# Side-chain swaps in an antibody Fv against a Clostridium recombinase family protein

The site on this Clostridium recombinase family protein posed a mixed chemical problem. Lysines and arginines lay beside exposed hydrophobic side chains and scattered carboxylates, so a binder had to cover nonpolar surface without stranding the neighboring charges. All structures and effects described here came from prediction, and none was measured experimentally.

Target sequence (possibly one domain of the protein): MLFDIILVKSIIRFNRNTVDLLETINKLRCLGIEVIFKQENLSSKDRNSDLIMALSASLAQAESESLS

Starting Fv: VH: EVQLVQSGAEVKEPGSSVKVSCKASGGTFSRHEVSWVRQAPGQGLEWMGVILPIFGKANYAQKFQGRVTITADESTTTVYMELSSLRSDDTALYYCAREEHVPVGSDYYLDYFDPWGQGTLVTVSS VL: AIRMTQSPSSLSASVGDRVTITCRASQSVSNDLNWYQQKPGKAPKVLIYGASYLQSGVPSRFSGSGSGTDFTLTISRLQPEDFATYYCQQDYGSEISFGGGTKVEIK

Folding the sequences together gives this model.
């Protein structure tokens, strides 16, 4: 099976919460599509716990940058 | 070669909504981010939001949150932008633009808008 | 959103001049900074991506430099076809933003 890869700047570009992220990741896994999150240096193939942690960190960082 | 072709110019009343289409031809559709960028007469470029069609998800600039909706129809390879509660300062040329990802080294990518649609003039009567 | 301050807002120059345009980000955007050229009635066209990479088909008289917050677009020998408006654009944050633009006019 050929891998199909999508590049996304950041986890938070399209994912606002844990449910949203996991729905997207599961859909893409079922389609055989990998997503690379450039800023987090993570893949949709990584463990869900790592992705959730990265989402939380990235949202916190984005909120801090917006307030500055 | 990918081309983005937008719907024609529109004249709208204040308080109404406009829905602009952006049809992609050539290349792949669902795996590329498409942004909407507007330009008021004599003014600069203003990013409105982005969609990645395969996710079926959009992200919006805070300024437009609540007024803009970006959607994609994979069967017609078309992205739509709908802007509601129009006012005279929404008069602008509205562009769709596709993000290109360029690999730099083994694990690094750079992004830019190429191609752009031809633009759709939306005029909101004062 | 990350604010992009572009200067000057306009300049007058002659064919053959060296033109320098600057862009300053309100916070670091790493190298995620692009430069576009826009001519009247046309969509923008990318010239430089990732701060310093020249797009295919763009003449070598265009160059970009900088990282973090301060970026520069340089046109080493201005040609008649280079009279246009130039925009910087960051793609680092969750939101994309553009500089205010620099109009390069014939002196």
């Amino acid at each position: 099976m050929l891998f199909d890869i999508i590049l996304v700047k950041s986890i938070i570009r399209f994912n606002r919460n844990t449910v949203d992220l996991l729905e997207t990741i599961n859909k893409l896994r079922c389609l055989g599509i990998e997503v690379i999150f450039k800023q987090e240096n993570l893949s949709s193939k990584d463990r869900n716990s790592d992705l959730i942690m990265a989402l939380s960190a990235s949202l916190a960082q984005a909120e801090s940058e917006s307030l500055s | 070669e990918v081309q983005l072709v937008q719907s024609g110019a529109e004249v709208k009343e204040p308080g109404s909504s406009v829905k602009v289409s952006c049809k992609a031809s050539g290349g792949t559709f669902s795996r590329h981010e498409v942004s909407w960028v507007r330009q008021a007469p004599g003014q600069g470029l203003e990013w409105m939001g982005v969609i990645l069609p395969i996710f079926g998800k959009a992200n919006y600039a805070q300024k437009f949150q609540g007024r803009v909706t970006i959607t994609a129809d994979e069967s017609t390879t078309t992205v739509y932008m709908e802007l509601s509660s129009l006012r005279s300062d929404d008069t602008a040329l509205y562009y769709c633009a596709r993000e290109e990802h360029v690999p730099v080294g083994s694990d690094y990518y750079l992004d830019y808008f190429d191609p752009w649609g031809q633009g759709t003039l939306v005029t909101v009567s004062s | 959103a990350i604010r992009m301050t572009q200067s000057p807002s306009s300049l007058s120059a002659s064919v053959g001049d060296r033109v320098t345009i600057t862009c300053r980000a309100s916070q670091s955007v790493s190298n995620d900074l692009n430069w576009y050229q826009q001519k009247p009635g046309k969509a923008p066209k990318v010239l430089i991506y990732g701060a310093s990479y020249l797009q295919s088909g763009v003449p070598s008289r265009f160059s970009g430099s900088g990282s973090g917050t301060d970026f520069t677009l340089t046109i080493s020998r201005l040609q008649p076809e280079d009279f246009a408006t130039y925009y910087c654009q960051q793609d680092y944050g969750s939101e994309i933003s553009f500089g205010g633009g620099t109009k390069v006019e014939i002196k």

Binder residues carry the prefix H: (heavy) or L: (light), target residues carry none, and numbering is sequential along each chain. Each mutant was compared with the parent, the best design up to that point.

## 1. H:H101E

The predicted effect of H:H101E, in CDR-H3, was positive. The histidine had rested against Leu7, on a target strand, and hydrogen-bonded to its backbone. Glutamate gave up that bond but kept the side-chain contact and formed a salt bridge with Lys38. H:Asp111 also paired with Lys38, while H:Tyr108 and H:Tyr109 lost their contacts with it. A carboxylate probably suited this lysine better than a largely neutral imidazole. The mutant became the parent.

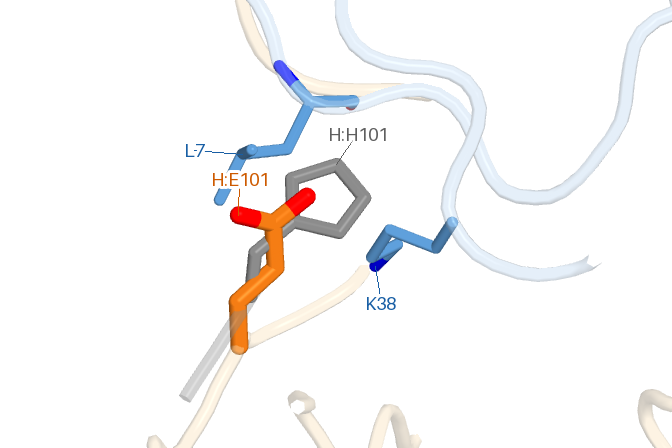
H:H101E is shown with Leu7 and Lys38, with the old side chain in gray, the new one in orange and target residues in blue. Dashes in these pictures mark polar contacts in a single prediction; only those that persist from model to model count as bonds in the text.

## 2. H:I54Y/L:D32T

H:I54Y/L:D32T was predicted to impair binding severely. In CDR-H2, H:Ile54 had fitted among Ile6, Leu28 and Ile33, and tyrosine no longer reached Leu28. In CDR-L1, threonine only grazed Lys9, where aspartate had formed a salt bridge. H:Glu33 and H:Val50 also came away from Phe14. Either a poorly fitting ring or the missing charge could have been responsible.

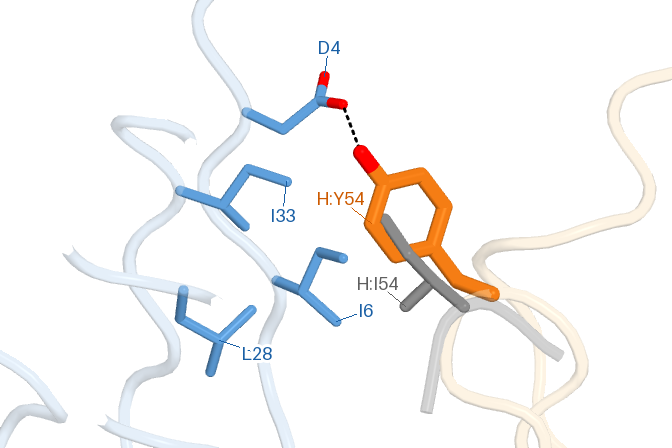
H:I54Y is shown with Asp4, Ile6, Leu28 and Ile33.

## 3. H:Y108E/H:F113L/L:Y92N

The swaps H:Y108E/H:F113L/L:Y92N were computed to be favorable. Neither CDR-H3 position touched the target consistently, before or after. In CDR-L3, asparagine kept the backbone hydrogen bond to Gln39 but lost the tyrosine's packing against it, and the salt bridge from H:Lys57 to Asp20 disappeared. The contacts did not explain the gain, although extra negative charge may have suited this basic surface. All three swaps were carried forward.

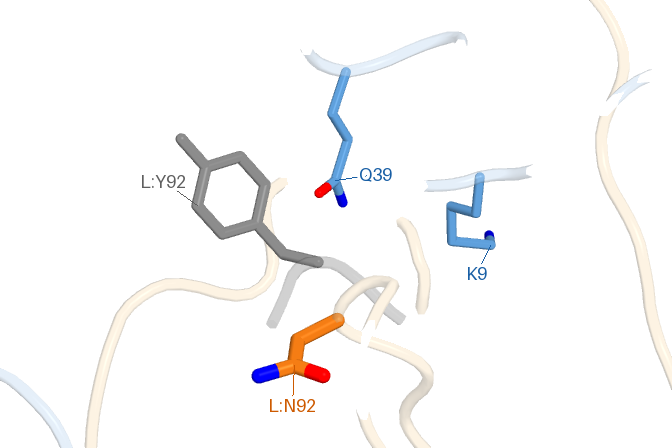
L:Y92N is shown with Lys9 and Gln39.

## 4. H:R31N/H:P103A

H:R31N/H:P103A had a strongly negative predicted effect. H:Arg31, in CDR-H1, had paired with Asp4 and lain against Ile6, whereas asparagine merely brushed Phe3. The pose shifted: H:Glu33, H:Val50 and H:Leu52 left Phe14 for Arg16 or Asn17. The shorter side chain may have lost its hold on Ile6. Alternatively, removing the proline, which had no stable target contact, may have loosened CDR-H3.

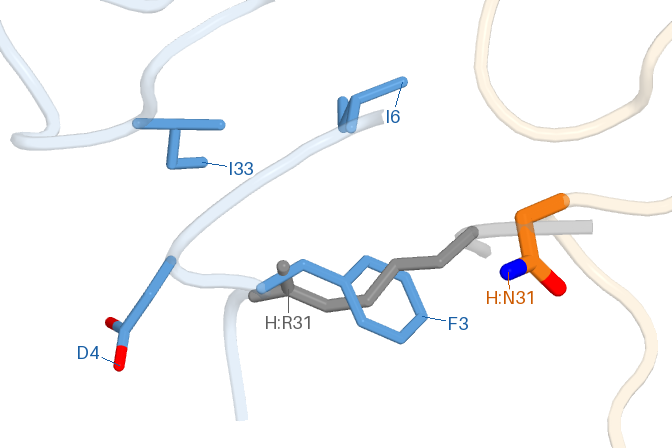
H:R31N is shown with Phe3, Asp4, Ile6 and Ile33.

## 5. H:F55A/L:S94F

For H:F55A/L:S94F, the computed result was unfavorable. H:Phe55, in CDR-H2, had covered Phe14, Thr24, Leu28 and Val35, a patch that alanine scarcely reached. The new phenylalanine in CDR-L3 kept the contact with Ile12 and extended to Arg16 and Ala62, but H:Glu33 lost Arg13 and Phe14. The added light-chain packing apparently did not compensate for uncovering the hydrophobic patch.

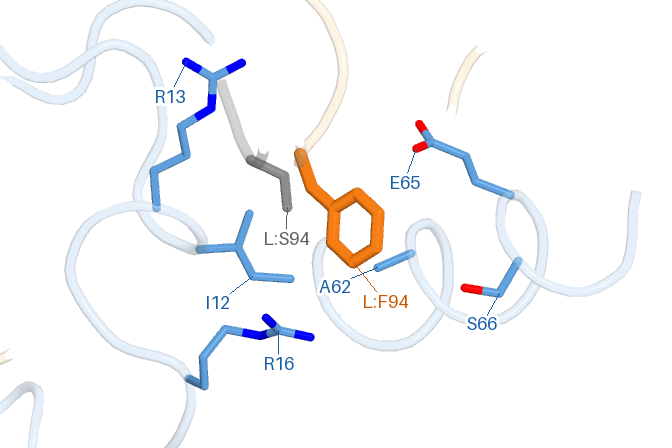
L:S94F is shown with Ile12, Arg13, Arg16, Ala62, Glu65 and Ser66.

## 6. H:L52V/H:D111E/L:E95Q

The chemically conservative set H:L52V/H:D111E/L:E95Q was predicted to impair binding greatly. Valine still touched Phe14, and glutamate retained the aspartate's salt bridges to Lys9 and Lys38. L:Gln95 lost only a marginal approach to Arg13, and the backbone bond from L:Asn92 to Gln39 disappeared. These small changes did not account for so large a decline.

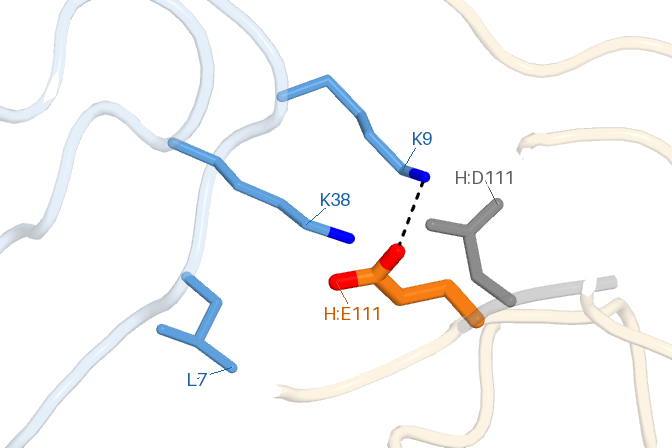
H:D111E is shown with Leu7, Lys9 and Lys38.

## 7. H:E101H/H:E108Y/L:N92Y

Restoring three starting residues with H:E101H/H:E108Y/L:N92Y was computed to be highly unfavorable. Histidine touched Leu7 as glutamate had, position H:108 stayed clear of the target, and tyrosine regained its packing against Gln39. The contacts offered little explanation, though the loss of negative charge was a plausible cause. Because H:Leu113 remained, it seemed insufficient by itself to sustain the earlier gains.

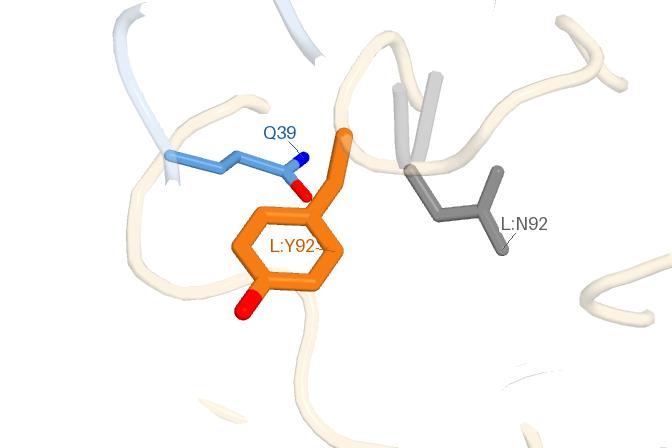
L:N92Y is shown with Gln39.

## 8. L:G93H/L:I96L

The predicted effect of L:G93H/L:I96L, both in CDR-L3, was negative. L:Gly93 had lain loosely beside Lys9, Ser10, Arg13 and Gln39. Histidine leaned on Gln39 and formed a backbone hydrogen bond to Arg13, while position L:96 remained at the fringe of Arg13. Elsewhere, H:Lys57 traded its hydrogen bonds to Thr24 and the Asp20 backbone for a salt bridge with Asp20, and H:Glu101 left Leu7. Added bulk may have nudged the target out of position.

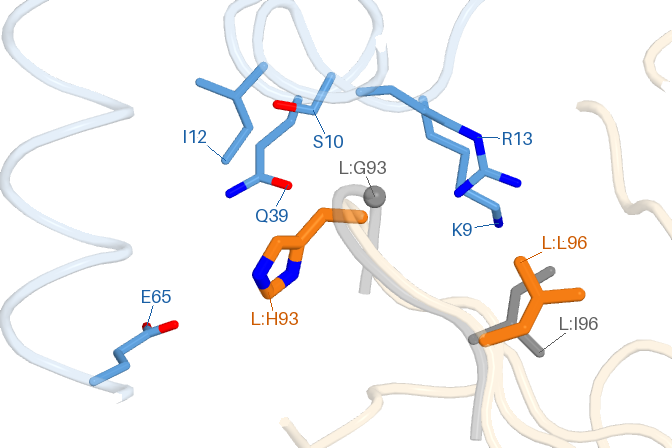
L:G93H/L:I96L is shown with Lys9, Ser10, Ile12, Arg13, Gln39 and Glu65.

## 9. H:R31K/H:F55L

H:R31K/H:F55L was predicted to improve binding. Lysine dropped the arginine's salt bridge with Asp4 and lay along Ile6 and Ile33. Leucine kept Phe14, Thr24 and Leu28 covered, losing only Val35. The Asp4 pairing thus appeared dispensable, and enough nonpolar reach at each position may have mattered more. Neither swap could be credited separately, and both entered the parent.

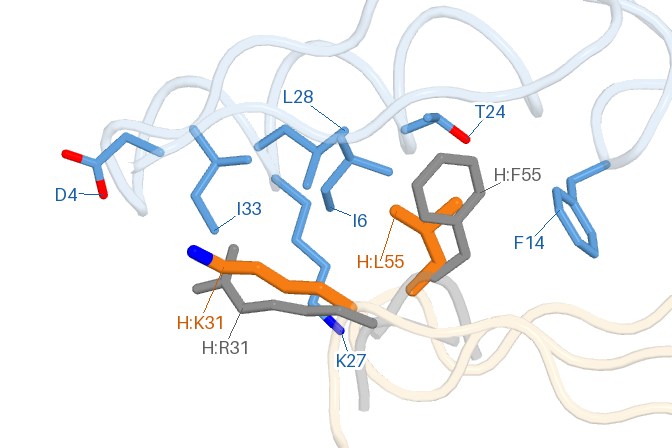
H:R31K/H:F55L is shown with Asp4, Ile6, Phe14, Thr24, Lys27, Leu28 and Ile33.

## 10. H:L52Y/H:D111I

A large negative effect was predicted for H:L52Y/H:D111I. Tyrosine kept the leucine's contact with Phe14 and added Val8. Isoleucine touched Lys9 but could not replace the aspartate's salt bridges to Lys9 and Lys38. H:Glu33 also lost Arg13 and Phe14, and H:Lys31 lost Ile6. Removing a carboxylate from between lysines was probably costly, and the larger ring may have crowded the residues around Phe14.

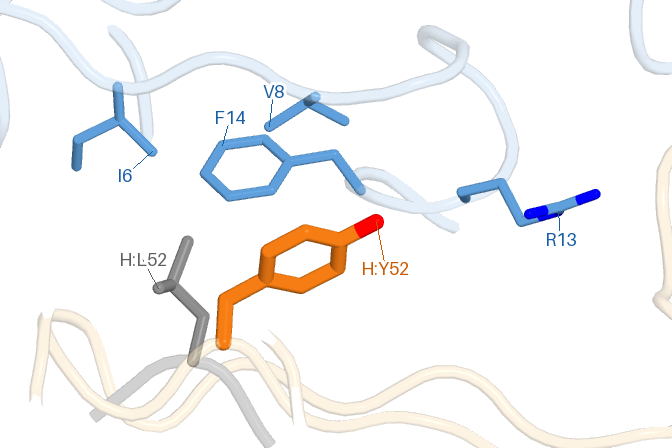
H:L52Y is shown with Ile6, Val8, Arg13 and Phe14.

## 11. H:E33R/H:Y109E/H:D111Q

H:E33R/H:Y109E/H:D111Q was computed to be very unfavorable. In the parent, H:Glu33 had engaged Arg13 and Phe14, H:Tyr109 had touched Leu7, and H:Asp111 had paired with Lys9 and Lys38. The mutant could not be placed reliably on the target, so its contacts were unknown. Reversing the charge opposite Arg13 while neutralizing the one between the lysines probably undermined the electrostatic match.

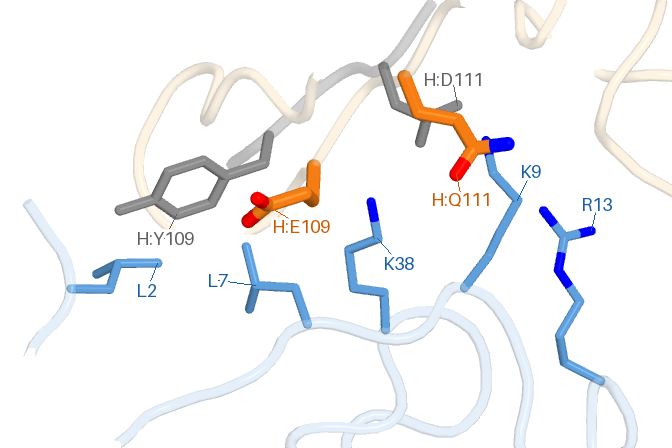
H:Y109E/H:D111Q is shown with Leu2, Leu7, Lys9, Arg13 and Lys38, with the mutant laid onto the parent's pose.

## 12. H:V50I/L:G93D/L:S94D

The combination H:V50I/L:G93D/L:S94D was predicted to impair binding markedly. Isoleucine preserved the valine's contact with Phe14. L:Asp94 stayed against Ile12 and gained a salt bridge with Arg16, and the new aspartates formed backbone bonds to Arg13. However, L:Asp93 placed a carboxylate close to Glu65. Repulsion there, or the loss of glycine's small size and flexibility, may have outweighed the gains.

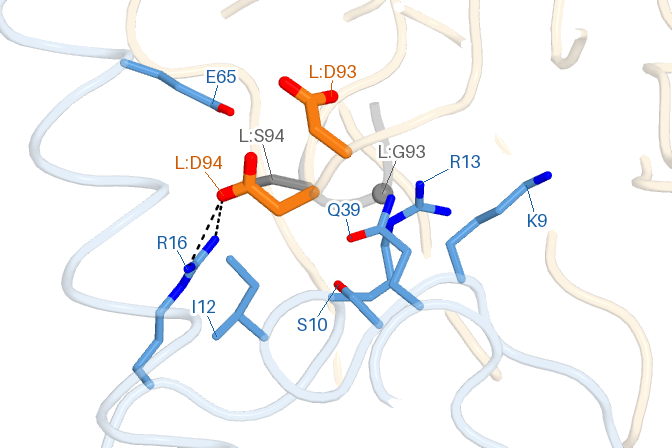
L:G93D/L:S94D is shown with Lys9, Ser10, Ile12, Arg13, Arg16, Gln39 and Glu65.

## 13. H:I54R/H:K57I/L:G93N

The predicted effect of H:I54R/H:K57I/L:G93N was strongly negative. H:Ile54 had touched Leu31 and Ile33 and made a backbone bond to Lys27, whereas arginine turned toward Asp4, Ile6 and Leu28. H:Ile57 lay against Phe14, Leu21 and Thr24, but lacked the lysine's salt bridge with Glu23 and its hydrogen bonds to Thr24 and the Asp20 backbone. L:Asn93 engaged Ser10 and Gln39 as L:Asn92 lost its bond to Gln39. Weaker anchoring of CDR-H2 to the target helix was one plausible cause.

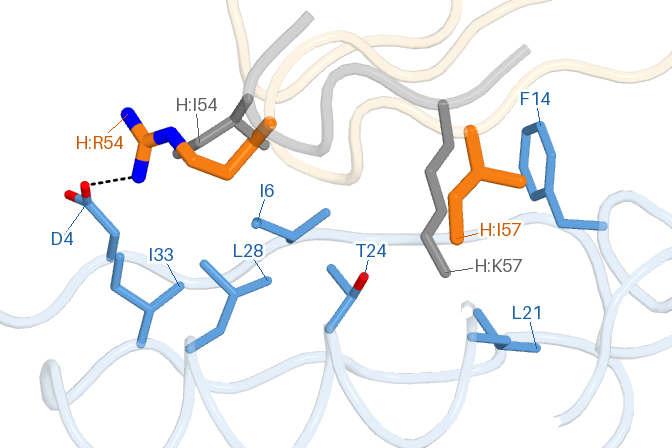
H:I54R/H:K57I is shown with Asp4, Ile6, Phe14, Leu21, Thr24, Leu28 and Ile33.

## 14. H:Y109F

H:Y109F left predicted binding essentially unchanged. Phenylalanine rested against Leu7 just as tyrosine had, suggesting that the hydroxyl contributed little. The parent was retained.

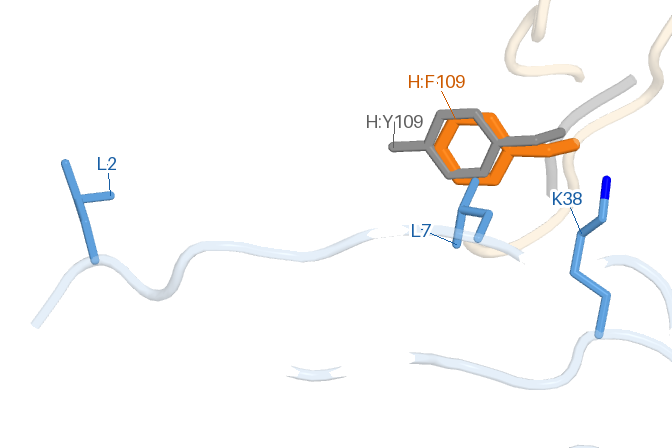
H:Y109F is shown with Leu2, Leu7 and Lys38.

## 15. H:L55I/L:G93N

H:L55I/L:G93N was computed to be strongly unfavorable. Isoleucine covered Phe14, Thr24 and Leu28 as leucine had, and added a backbone bond to Lys27. L:Asn93 formed a backbone bond to Arg13, but L:Asn92 again lost Gln39, and H:Glu101 lost Lys38. Every mutant that replaced L:Gly93 had fared worse, which pointed to that position, although an effect of isoleucine's branching could not be excluded.

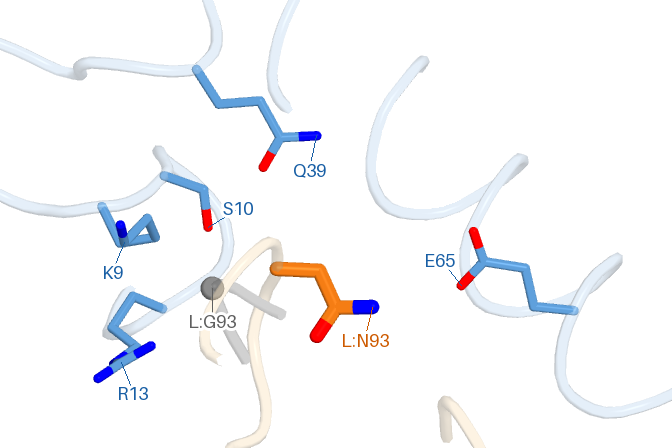
L:G93N is shown with Lys9, Ser10, Arg13, Gln39 and Glu65.

## 16. H:E99D/L:N92T

The predicted effect of H:E99D/L:N92T was about neutral. Shortening the CDR-H3 glutamate removed a slight contact with Arg13, and threonine lost the backbone bond to Gln39. H:Glu101 and H:Asp111 no longer formed salt bridges with Lys38, which instead hydrogen-bonded to the backbone of H:Tyr109. The interface apparently tolerated more than one arrangement around Lys38. Neither swap was kept.

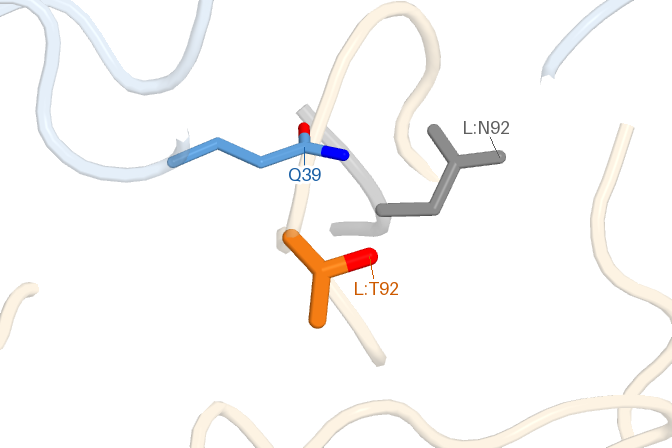
L:N92T is shown with Gln39.

## 17. H:Y109S

H:Y109S was predicted neither to improve nor to impair binding appreciably. Serine gave up the ring's contact with Leu7 and hydrogen-bonded to Lys38 through its backbone and side chain. The polar contacts may have offset the lost packing, or the position may simply have contributed little. The parent stayed in place.

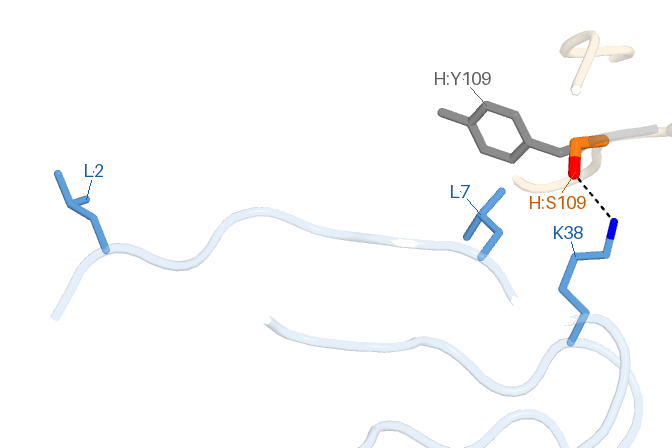
H:Y109S is shown with Leu2, Leu7 and Lys38.

## The final design and the target's preferences

The best design was mutant 9, which carried H:R31K/H:F55L/H:H101E/H:Y108E/H:F113L/L:Y92N. It was predicted to bind far better than the starting Fv, and its interface was modelled with confidence.

Final Fv: VH: EVQLVQSGAEVKEPGSSVKVSCKASGGTFSKHEVSWVRQAPGQGLEWMGVILPILGKANYAQKFQGRVTITADESTTTVYMELSSLRSDDTALYYCAREEEVPVGSDEYLDYLDPWGQGTLVTVSS VL: AIRMTQSPSSLSASVGDRVTITCRASQSVSNDLNWYQQKPGKAPKVLIYGASYLQSGVPSRFSGSGSGTDFTLTISRLQPEDFATYYCQQDNGSEISFGGGTKVEIK

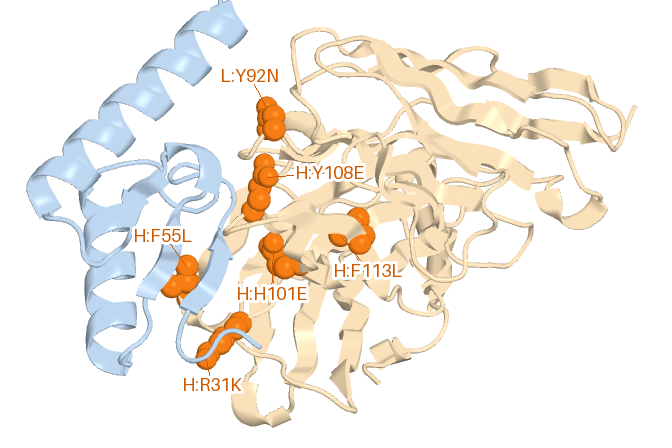
The final complex is shown with the target in pale blue, the binder in pale orange and the side chains that differ from the start as orange spheres.

The predictions favored carboxylates facing the target's basic residues: H:Glu33 and L:Asp91 at Arg13, L:Asp32 and H:Asp111 at Lys9, and H:Glu101 near Lys38. Only H:H101E showed a benefit in isolation, so the other preferences were inferred from contacts and combined swaps.

On the hydrophobic surface, the predictions favored medium-sized aliphatic side chains, with H:Val50, H:Leu52 and H:Leu55 around Phe14, and H:Ile54 against Leu31 and Ile33. Lysine suited H:31, where it lay along Ile6 and Ile33, and H:57, where it reached Asp20, Glu23 and Thr24. Position H:109 accepted tyrosine, phenylalanine or serine.

The changes to avoid, on these predictions, were removing or reversing the charges opposite Lys9 and Arg13, placing an acid near Glu65, putting tyrosine at H:52 or H:54, cutting H:55 back to alanine, and replacing the glycine at L:93.